# A minibinder against a Spore Coat Protein U domain

The target is a Spore Coat Protein U domain-containing protein from Gammaproteobacteria. Its binding site consists of β-strands and their adjoining loops, and the binder is a 79-residue miniprotein. Every structure here is computed, and every effect rests on a prediction of the interface rather than a measurement.

Target sequence: MRKIAFAAAIAAATTAGIAQADTSVEVPLNGTLAKECAISAYLNGPFDALDMKSTEKQGAESVTVNCNYGGSASVTFASANAGKMVSDNSEVPYQLIVSGSGSPFANGVSLATAQTWNGWPTVANNDQSRSLSVKLDSAATVAGDYSDNITVSVAAN

Starting binder: EPSIPIGPGNKIPVDENHILVIVVSKIKQQAIIFYLRRTSRGYMLSPEFTIEKEELPELEKIAEEIAEKLREELRRLRQ

A model of the two together, with the target as the first chain:
């Protein structure tokens, strides 16, 4: 029987081969969340009144990084006045000290140029804080109002 | 890149949760006015404003004008 064998072959093809034909459709869903970091500080004022006659470590401003991923972030420190406390007639260089495990600046660094710590630890959506302090290279000897600012910025790695 | 200014910048309150911080660079003959928002983690940067050499003599006036414009915008958003 050619008709029966043909009908059976069609039925087998429709059940076996057509069984791959879906009564449903897959709609792929995908999305990406980029790495992001935030940086904050309380600005509590320990740097507002440095003792210009002291060469001991001073200040203790906590800086907090919070990233949406785990690993590390790059944190850059840039002085407005090239790593110096500046008055009208005098300048006093200082070292930035950044506390904490893994800090390359735990013993001080000059901000004559911007300095980056590319290993600031991150844990997804958790605060990671370090304390910033300064140490004057020498005591000031000229009267004046001395100031500087450090801009601290963060980039995701 | 998010950033925060550390140091003895002049601070101008905008409202109870917002301040301006003025940072002067004598070397660059510029100032930057940082607009900061208070959060549970401390202050965080919103936009910043650069003040060039020619406008430095008016820096305090410009900063207060910015603060007042920001106060007006904050009132509008709270309605």
């Amino acid at each position: 029987m050619r008709k029966i064998a043909f009908a059976a072959a069609i039925a087998a093809a429709t059940t076996a081969g057509i069984a791959q034909a879906d009564t449903s459709v897959e709609v792929p869903l995908n999305g990406t969340l980029a790495k992001e970091c935030a940086i904050s500080a309380y600005l509590n004022g320990p740097f507002d009144a440095l003792d210009m006659k002291s060469t001991e470590k001073q200040g203790a401003e906590s800086v907090t990084v919070n990233c949406n991923y785990g690993g590390s972030a790059s944190v850059t420190f840039a002085s407005a006045n090239a790593g110096k406390m500046v008055s009208d007639n005098s300048e006093v260089p200082y070292q930035l000290i950044v506390s904490g495990s893994g800090s390359p600046f735990a013993n001080g660094v000059s901000l004559a140029t911007a300095q980056t710590w590319n290993g600031w630890p991150t844990v997804a959506n958790n605060d990671q804080s370090r304390s910033l302090s300064v140490k004057l290279d020498s005591a000031a000897t000229v009267a004046g109002d001395y100031s500087d600012n450090i801009t601290v910025s963060v980039a995701a790695n | 890149e998010p950033s925060i200014p550390i140091g003895p910048g002049n601070k101008i309150p905008v409202d109870e949760n917002h301040i301006l911080v003025i940072v002067v660079s004598k070397i660059k003959q510029q100032a930057i006015i940082f607009y900061l928002r208070r959060t549970s983690r401390g202050y965080m940067l919103s936009p910043e404003f650069t003040i060039e050499k020619e406008e430095l003599p008016e820096l305090e006036k410009i900063a207060e004008e910015i603060a007042e414009k920001l106060r007006e915008e904050l009132r509008r958003l709270r309605q």

At the outset, the binder's first strand pairs with the target's Ile150–Val154 segment, while binder Tyr43 pairs with target Ala41. Each step mutates the parent, the best design so far, which stays in place unless a variant surpasses it.

## The binder's fifth strand

In step 1, the Leu45→Ala + Ser46→Leu variant is predicted to bind the target better, and it becomes the parent. Neither original residue holds a steady contact. Ala45 now forms a backbone hydrogen bond with target Ile39, while Leu46 remains unengaged. Elsewhere, binder Ser3 and Pro8 gain hydrogen bonds to target Ser153 and Asn149, and Lys26 loses its bond to target Asn81. A small side chain may let the fifth strand approach more closely, although the mutations are not tested separately.

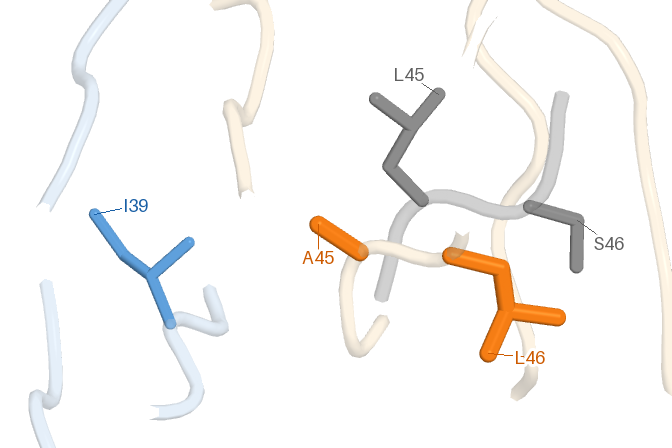
Leu45→Ala + Ser46→Leu near target Ile39, with old side chains in gray, new ones in orange and target residues in blue. The close-ups each come from a single predicted structure, whose polar contacts are dashed; the description keeps to bonds found in a majority of the models.

## The first strand and surrounding positions

For step 2, Pro5→Ile + Ser25→Asp, predicted binding is sharply down, and the variant cannot be placed reliably. In the parent, Pro5 only grazes the target, while Ser25 hydrogen-bonds to the backbone of target Ala80. Aspartate cannot donate a hydrogen bond as serine does, and isoleucine lacks proline's rigidity, so either could be responsible.

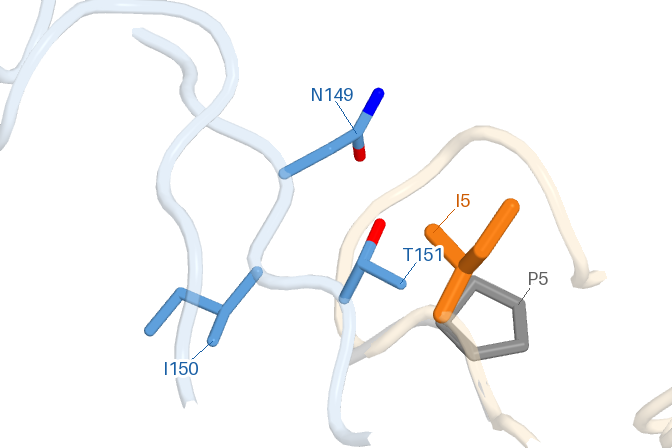
Pro5→Ile beside target Asn149, Ile150 and Thr151.

Step 3, Ile6→Val + Lys28→Glu, greatly weakens modelled binding and leaves the binder's position uncertain. The parent's Ile6 rests against target Phe47 and Glu61 and pairs with target Ile150, whereas Lys28 has no lasting contact. The shorter valine may underfill this spot, though the charge reversal could also matter.

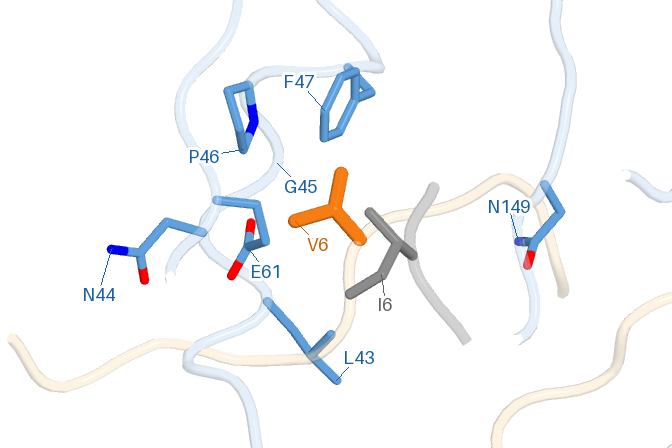
Ile6→Val overlaid on the parent's pose, near target Leu43, Phe47, Glu61 and Asn149.

In step 4, Ser25→Asn + Phe34→Leu is expected to leave the binder far less able to bind, with no dependable arrangement emerging. It replaces both the hydroxyl bonded to target Ala80 and the ring lying against target Thr151. Asparagine may be too long for the first role, or leucine too small for the second.

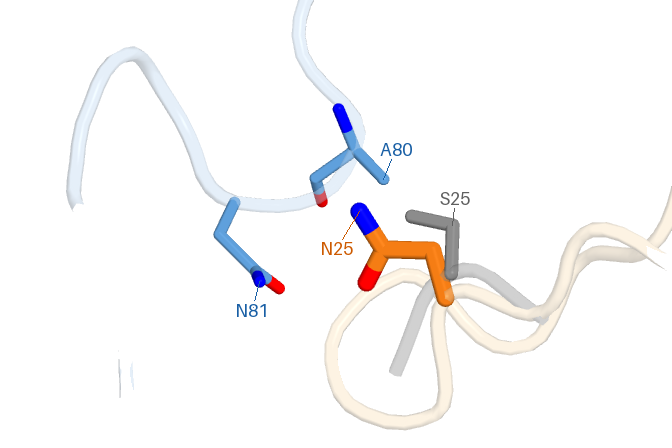
Ser25→Asn overlaid on the parent's pose, beside target Ala80 and Asn81.

The prediction for step 5, Pro2→Ile + Ser3→Thr, is a steep fall in binding, without a trustworthy pose. The parent's Pro2 pairs with target Val154, and Ser3 hydrogen-bonds to target Ser153. Threonine keeps a hydroxyl, but both new residues branch close to the backbone and might crowd the paired strands.

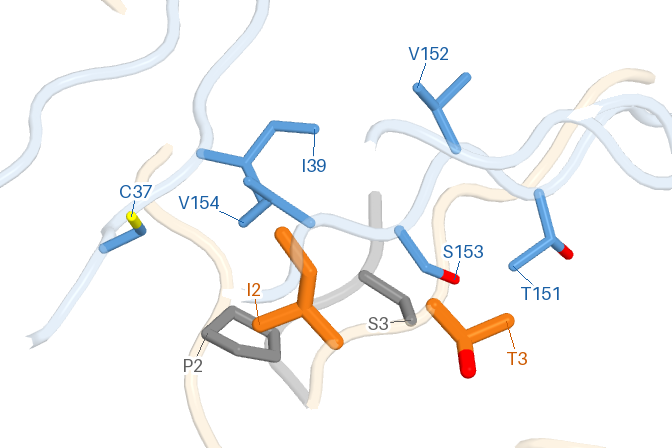
Pro2→Ile + Ser3→Thr overlaid on the parent's pose, near target Ile39, Ser153 and Val154.

Step 6, Ile6→Asn + Met44→Tyr, severely weakens predicted binding, and the model finds no convincing placement. A polar amide replaces the hydrocarbon next to target Phe47, and a rigid ring replaces the flexible methionine against target Ala38. Either substitution could fit poorly.

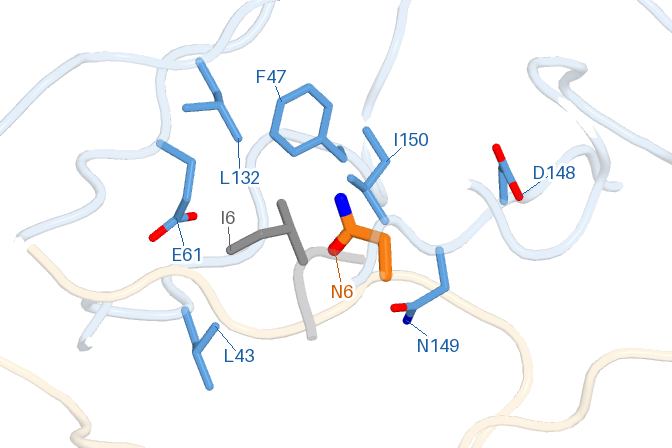
Ile6→Asn overlaid on the parent's pose, near target Leu43, Phe47, Glu61 and Ile150.

In step 7, the Pro2→Met + Pro5→Trp variant is predicted to bind far less well, and its pose is unresolved. It loses both the proline paired with target Val154 and the one brushing target Leu43, Asn149 and Ile150. The strand may become too flexible, or tryptophan may simply be too large.

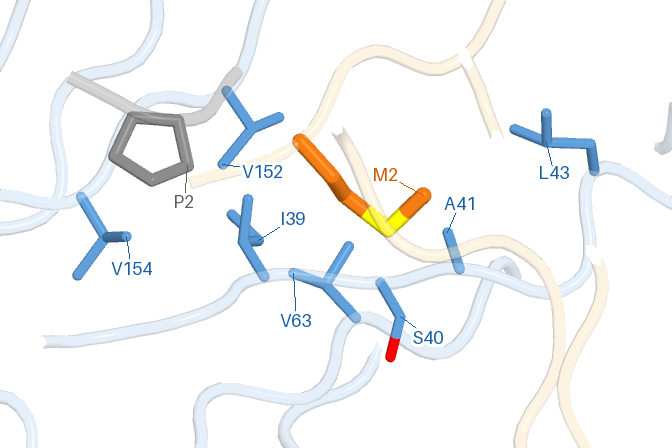
Pro2→Met overlaid on the parent's pose, near target Ile39, Val152 and Val154.

## Loops and central contacts

For step 8, Ile27→Val, predicted binding is essentially flat, and the parent is retained. Valine keeps isoleucine's contact with target Asn81 and also touches target Ala82, while binder Ser25 settles against target Ala80. This loop position appears to accept either branched side chain.

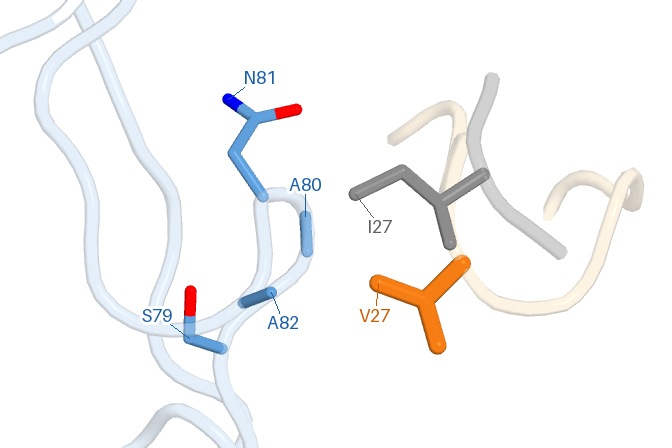
Ile27→Val beside target Ser79, Ala80, Asn81 and Ala82.

Step 9, Pro2→Leu + Ile6→Gly, greatly weakens modelled binding and yields no reliable complex. Both positions pair with the target's Ile150–Val154 strand in the parent. Glycine removes the side chain that meets target Phe47 and Glu61 and is a poor strand former, making it the likelier cause.

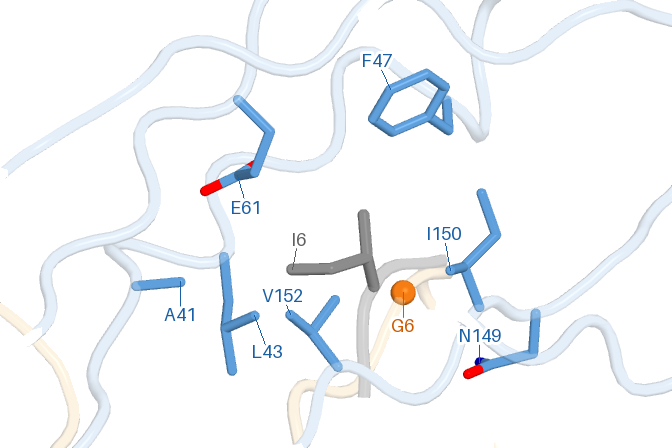
Ile6→Gly overlaid on the parent's pose, near target Phe47, Glu61 and Ile150.

In step 10, Phe34→Ala + Met44→Leu is expected to leave the binder less able to bind. Ala34 loses the ring's contact with target Thr151, and Leu44 touches target Ser40 instead of target Ala38. Binder Gly7 gains a hydrogen bond to target Asn149, but Ser3 loses its bond to target Ser153. Uncovering Thr151 plausibly contributes to the decline.

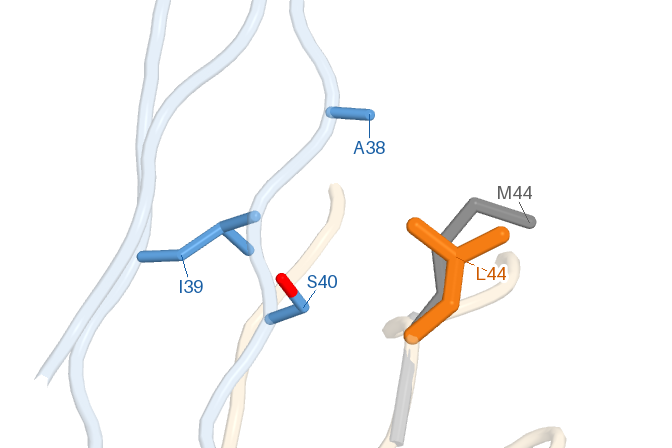
Met44→Leu beside target Ala38, Ile39 and Ser40.

The prediction for step 11, Ile6→His + Val23→Ala, is a large drop in binding, with no credible pose. Histidine brings a polar ring to isoleucine's place by target Phe47, and alanine shortens the side chain that meets target Asn149. Either could disturb the fit around this end of the first strand.

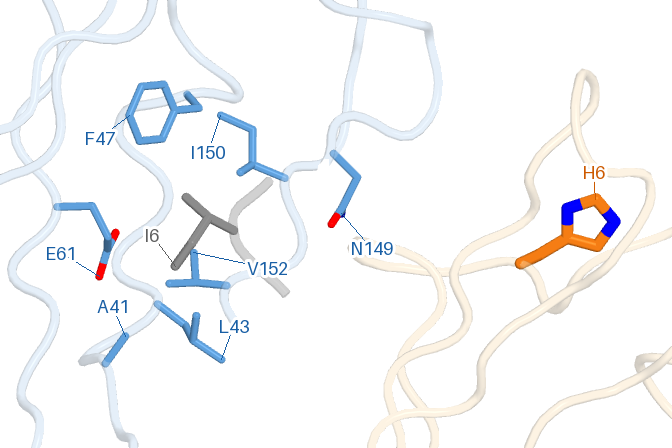
Ile6→His overlaid on the parent's pose, near target Phe47, Glu61, Asn149 and Ile150.

Step 12, Pro8→Thr + Phe34→Tyr, weakens predicted binding. Thr8 keeps the backbone bond to target Asn149, pairs with target Asp148 and touches target Ser147. Tyr34 stays against target Thr151 and adds a hydrogen bond to it. These richer contacts do not explain the loss, which might reflect a looser loop or the cost of stripping water from new polar groups.

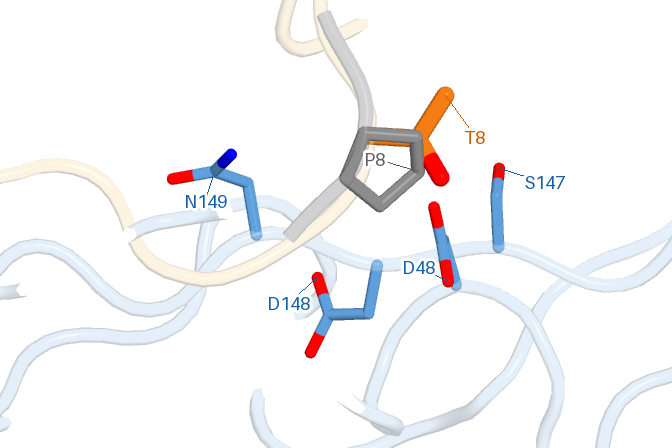
Pro8→Thr beside target Asp48, Ser147, Asp148 and Asn149.

## The amino terminus and flanking contacts

In step 13, the Pro2→Leu variant is predicted to bind better, and it becomes the parent. Leu2 keeps the backbone bond with target Val154, though not proline's close packing there. Binder Glu1 moves from target Ala155 to Ser153, and Ile4 gains contact with target Ser40. Leucine may let the strand's end settle more favorably. The result also points to Gly6 as the liability in step 9.

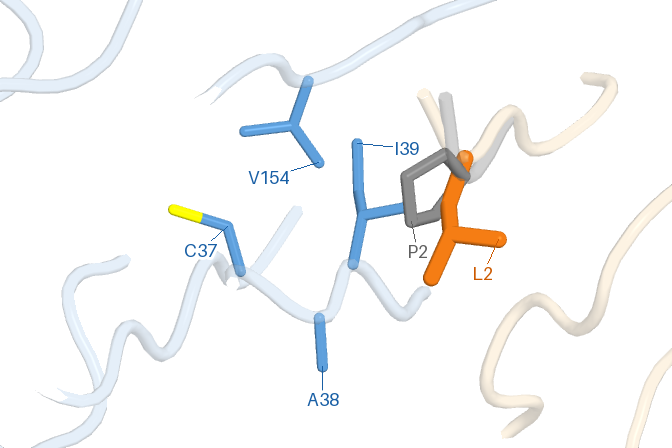
Pro2→Leu beside target Cys37, Ala38, Ile39 and Val154.

For step 14, Phe34→Asn + Tyr43→Gln, predicted binding is far down, and the pose shifts. Asn34 hydrogen-bonds to target Asn149 instead of covering target Thr151. Gln43 pairs with target Leu43, whereas tyrosine pairs with target Ala41 and leans on that leucine. Binder Leu2 and Ser3 lose their bonds to target Val154 and Ser153, suggesting that one or both rings help keep the strands aligned.

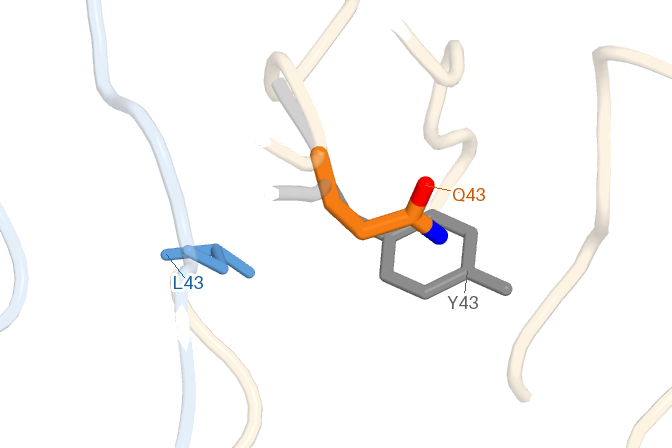
Tyr43→Gln beside target Leu43, with the old binder overlaid on the new pose.

Step 15, Ser3→Asp, drastically weakens modelled binding on its own, leaving no well-defined placement. The parent's serine both touches and hydrogen-bonds to target Ser153. Aspartate is larger, charged and poorly suited to strands. Together with step 5, this suggests a preference for a small, neutral, unbranched residue here.

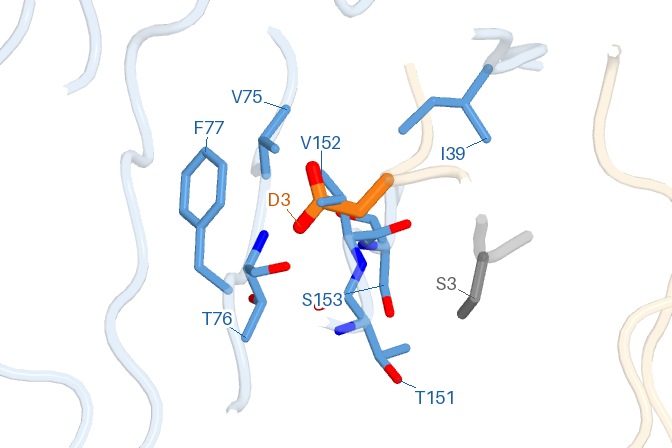
Ser3→Asp overlaid on the parent's pose, near target Thr151, Val152 and Ser153.

In step 16, Pro5→Ser + Met44→Ile is expected to leave the binder less able to bind. Both original residues only skim the target. Ser5 now hydrogen-bonds to target Asn149, and Ile44 lies against target Ala38 and Ser40. However, binder Ile4 loses contact with target Ile39 and Ser40, and Ile6 with target Glu61. The local gains may come at the expense of the first strand's seating.

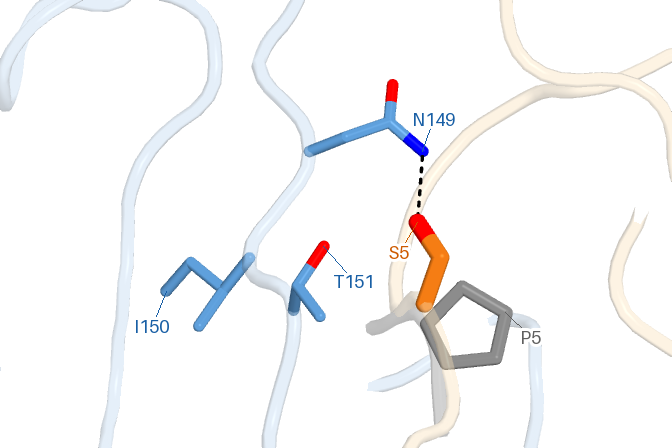
Pro5→Ser beside target Asn149, Ile150 and Thr151.

The prediction for step 17, Glu1→Arg + Leu2→Tyr, is that binding is down. Arg1 hydrogen-bonds to target Ser153, which glutamate merely touches, and Tyr2 preserves the pairing with target Val154. The contacts offer no clear reason for the decline.

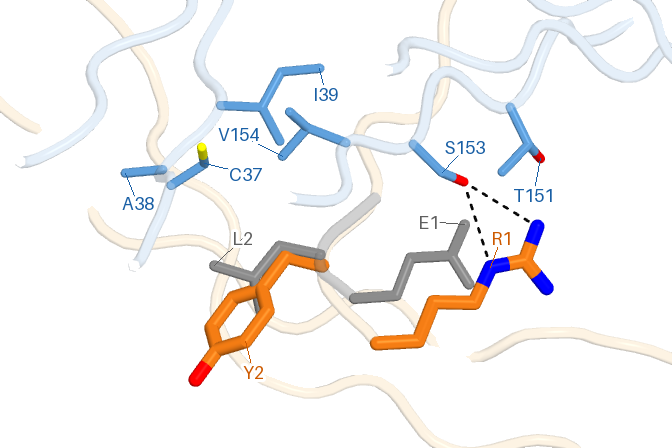
Glu1→Arg + Leu2→Tyr near target Cys37, Ile39, Ser153 and Val154.

Step 18, Ile27→Val + Lys28→Thr, strengthens predicted binding and is carried forward. Val27 rests on target Ala82 rather than Asn81, and Thr28 gives up lysine's faint contact with target Ser79. Binder Lys26 gains a backbone bond with target Ala80, suggesting a better-seated loop. Val27 alone is neutral in step 8, so Thr28 or the combination may be responsible, although the parents differ.

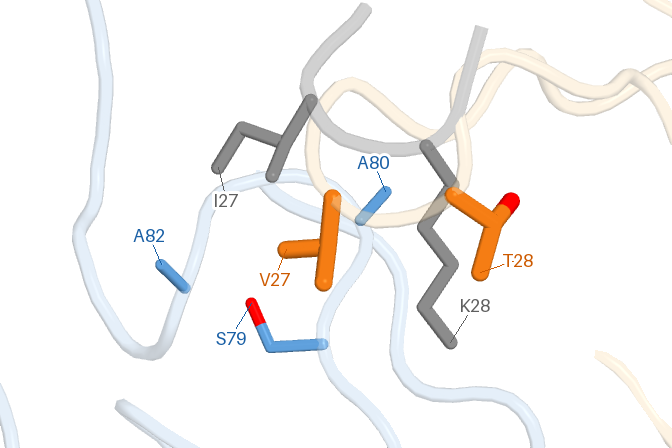
Ile27→Val + Lys28→Thr near target Ser79, Ala80 and Ala82, with the old binder overlaid on the new pose.

## The interface as a whole

The best design combines Pro2→Leu + Ile27→Val + Lys28→Thr + Leu45→Ala + Ser46→Leu. It is predicted to bind far better than the starting binder, and its interface is modelled with confidence.

Final binder: ELSIPIGPGNKIPVDENHILVIVVSKVTQQAIIFYLRRTSRGYMALPEFTIEKEELPELEKIAEEIAEKLREELRRLRQ

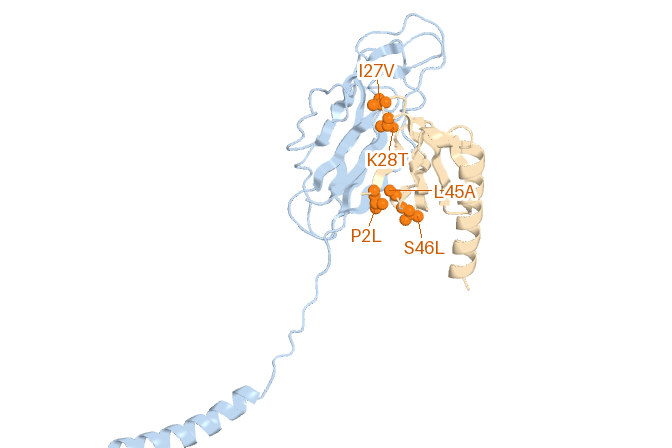
The final complex, with the target in pale blue, the binder in pale orange and side chains that differ from the start as orange spheres.

The predictions favor a binder that pairs its backbone with two target segments. Binder Leu2, Ile4 and Ile6 bond to target Val154, Val152 and Ile150, while binder Tyr43 and Ala45 bond to target Ala41 and Ile39.

The favored first strand has leucine at position 2, a small hydroxyl at 3 facing target Ser153, and branched hydrophobic side chains at 4 and 6, against target Ile39 and Phe47 respectively. Around it, the best design keeps aromatic rings at 34 and 43, over target Thr151 and Leu43, and a small residue at 45. Binder Val27 meets target Ala82, and binder Arg41, never mutated, forms a salt bridge with target Asp127.

The clearest mutation to avoid is aspartate at position 3. Replacing binder Pro5, Ile6, Ser25, Phe34 or Met44 also lowers predicted binding in every case tried, though always alongside another mutation. Added side-chain hydrogen bonds do not guarantee a gain, and the predictions more consistently favor keeping the strands aligned and their hydrophobic contacts intact.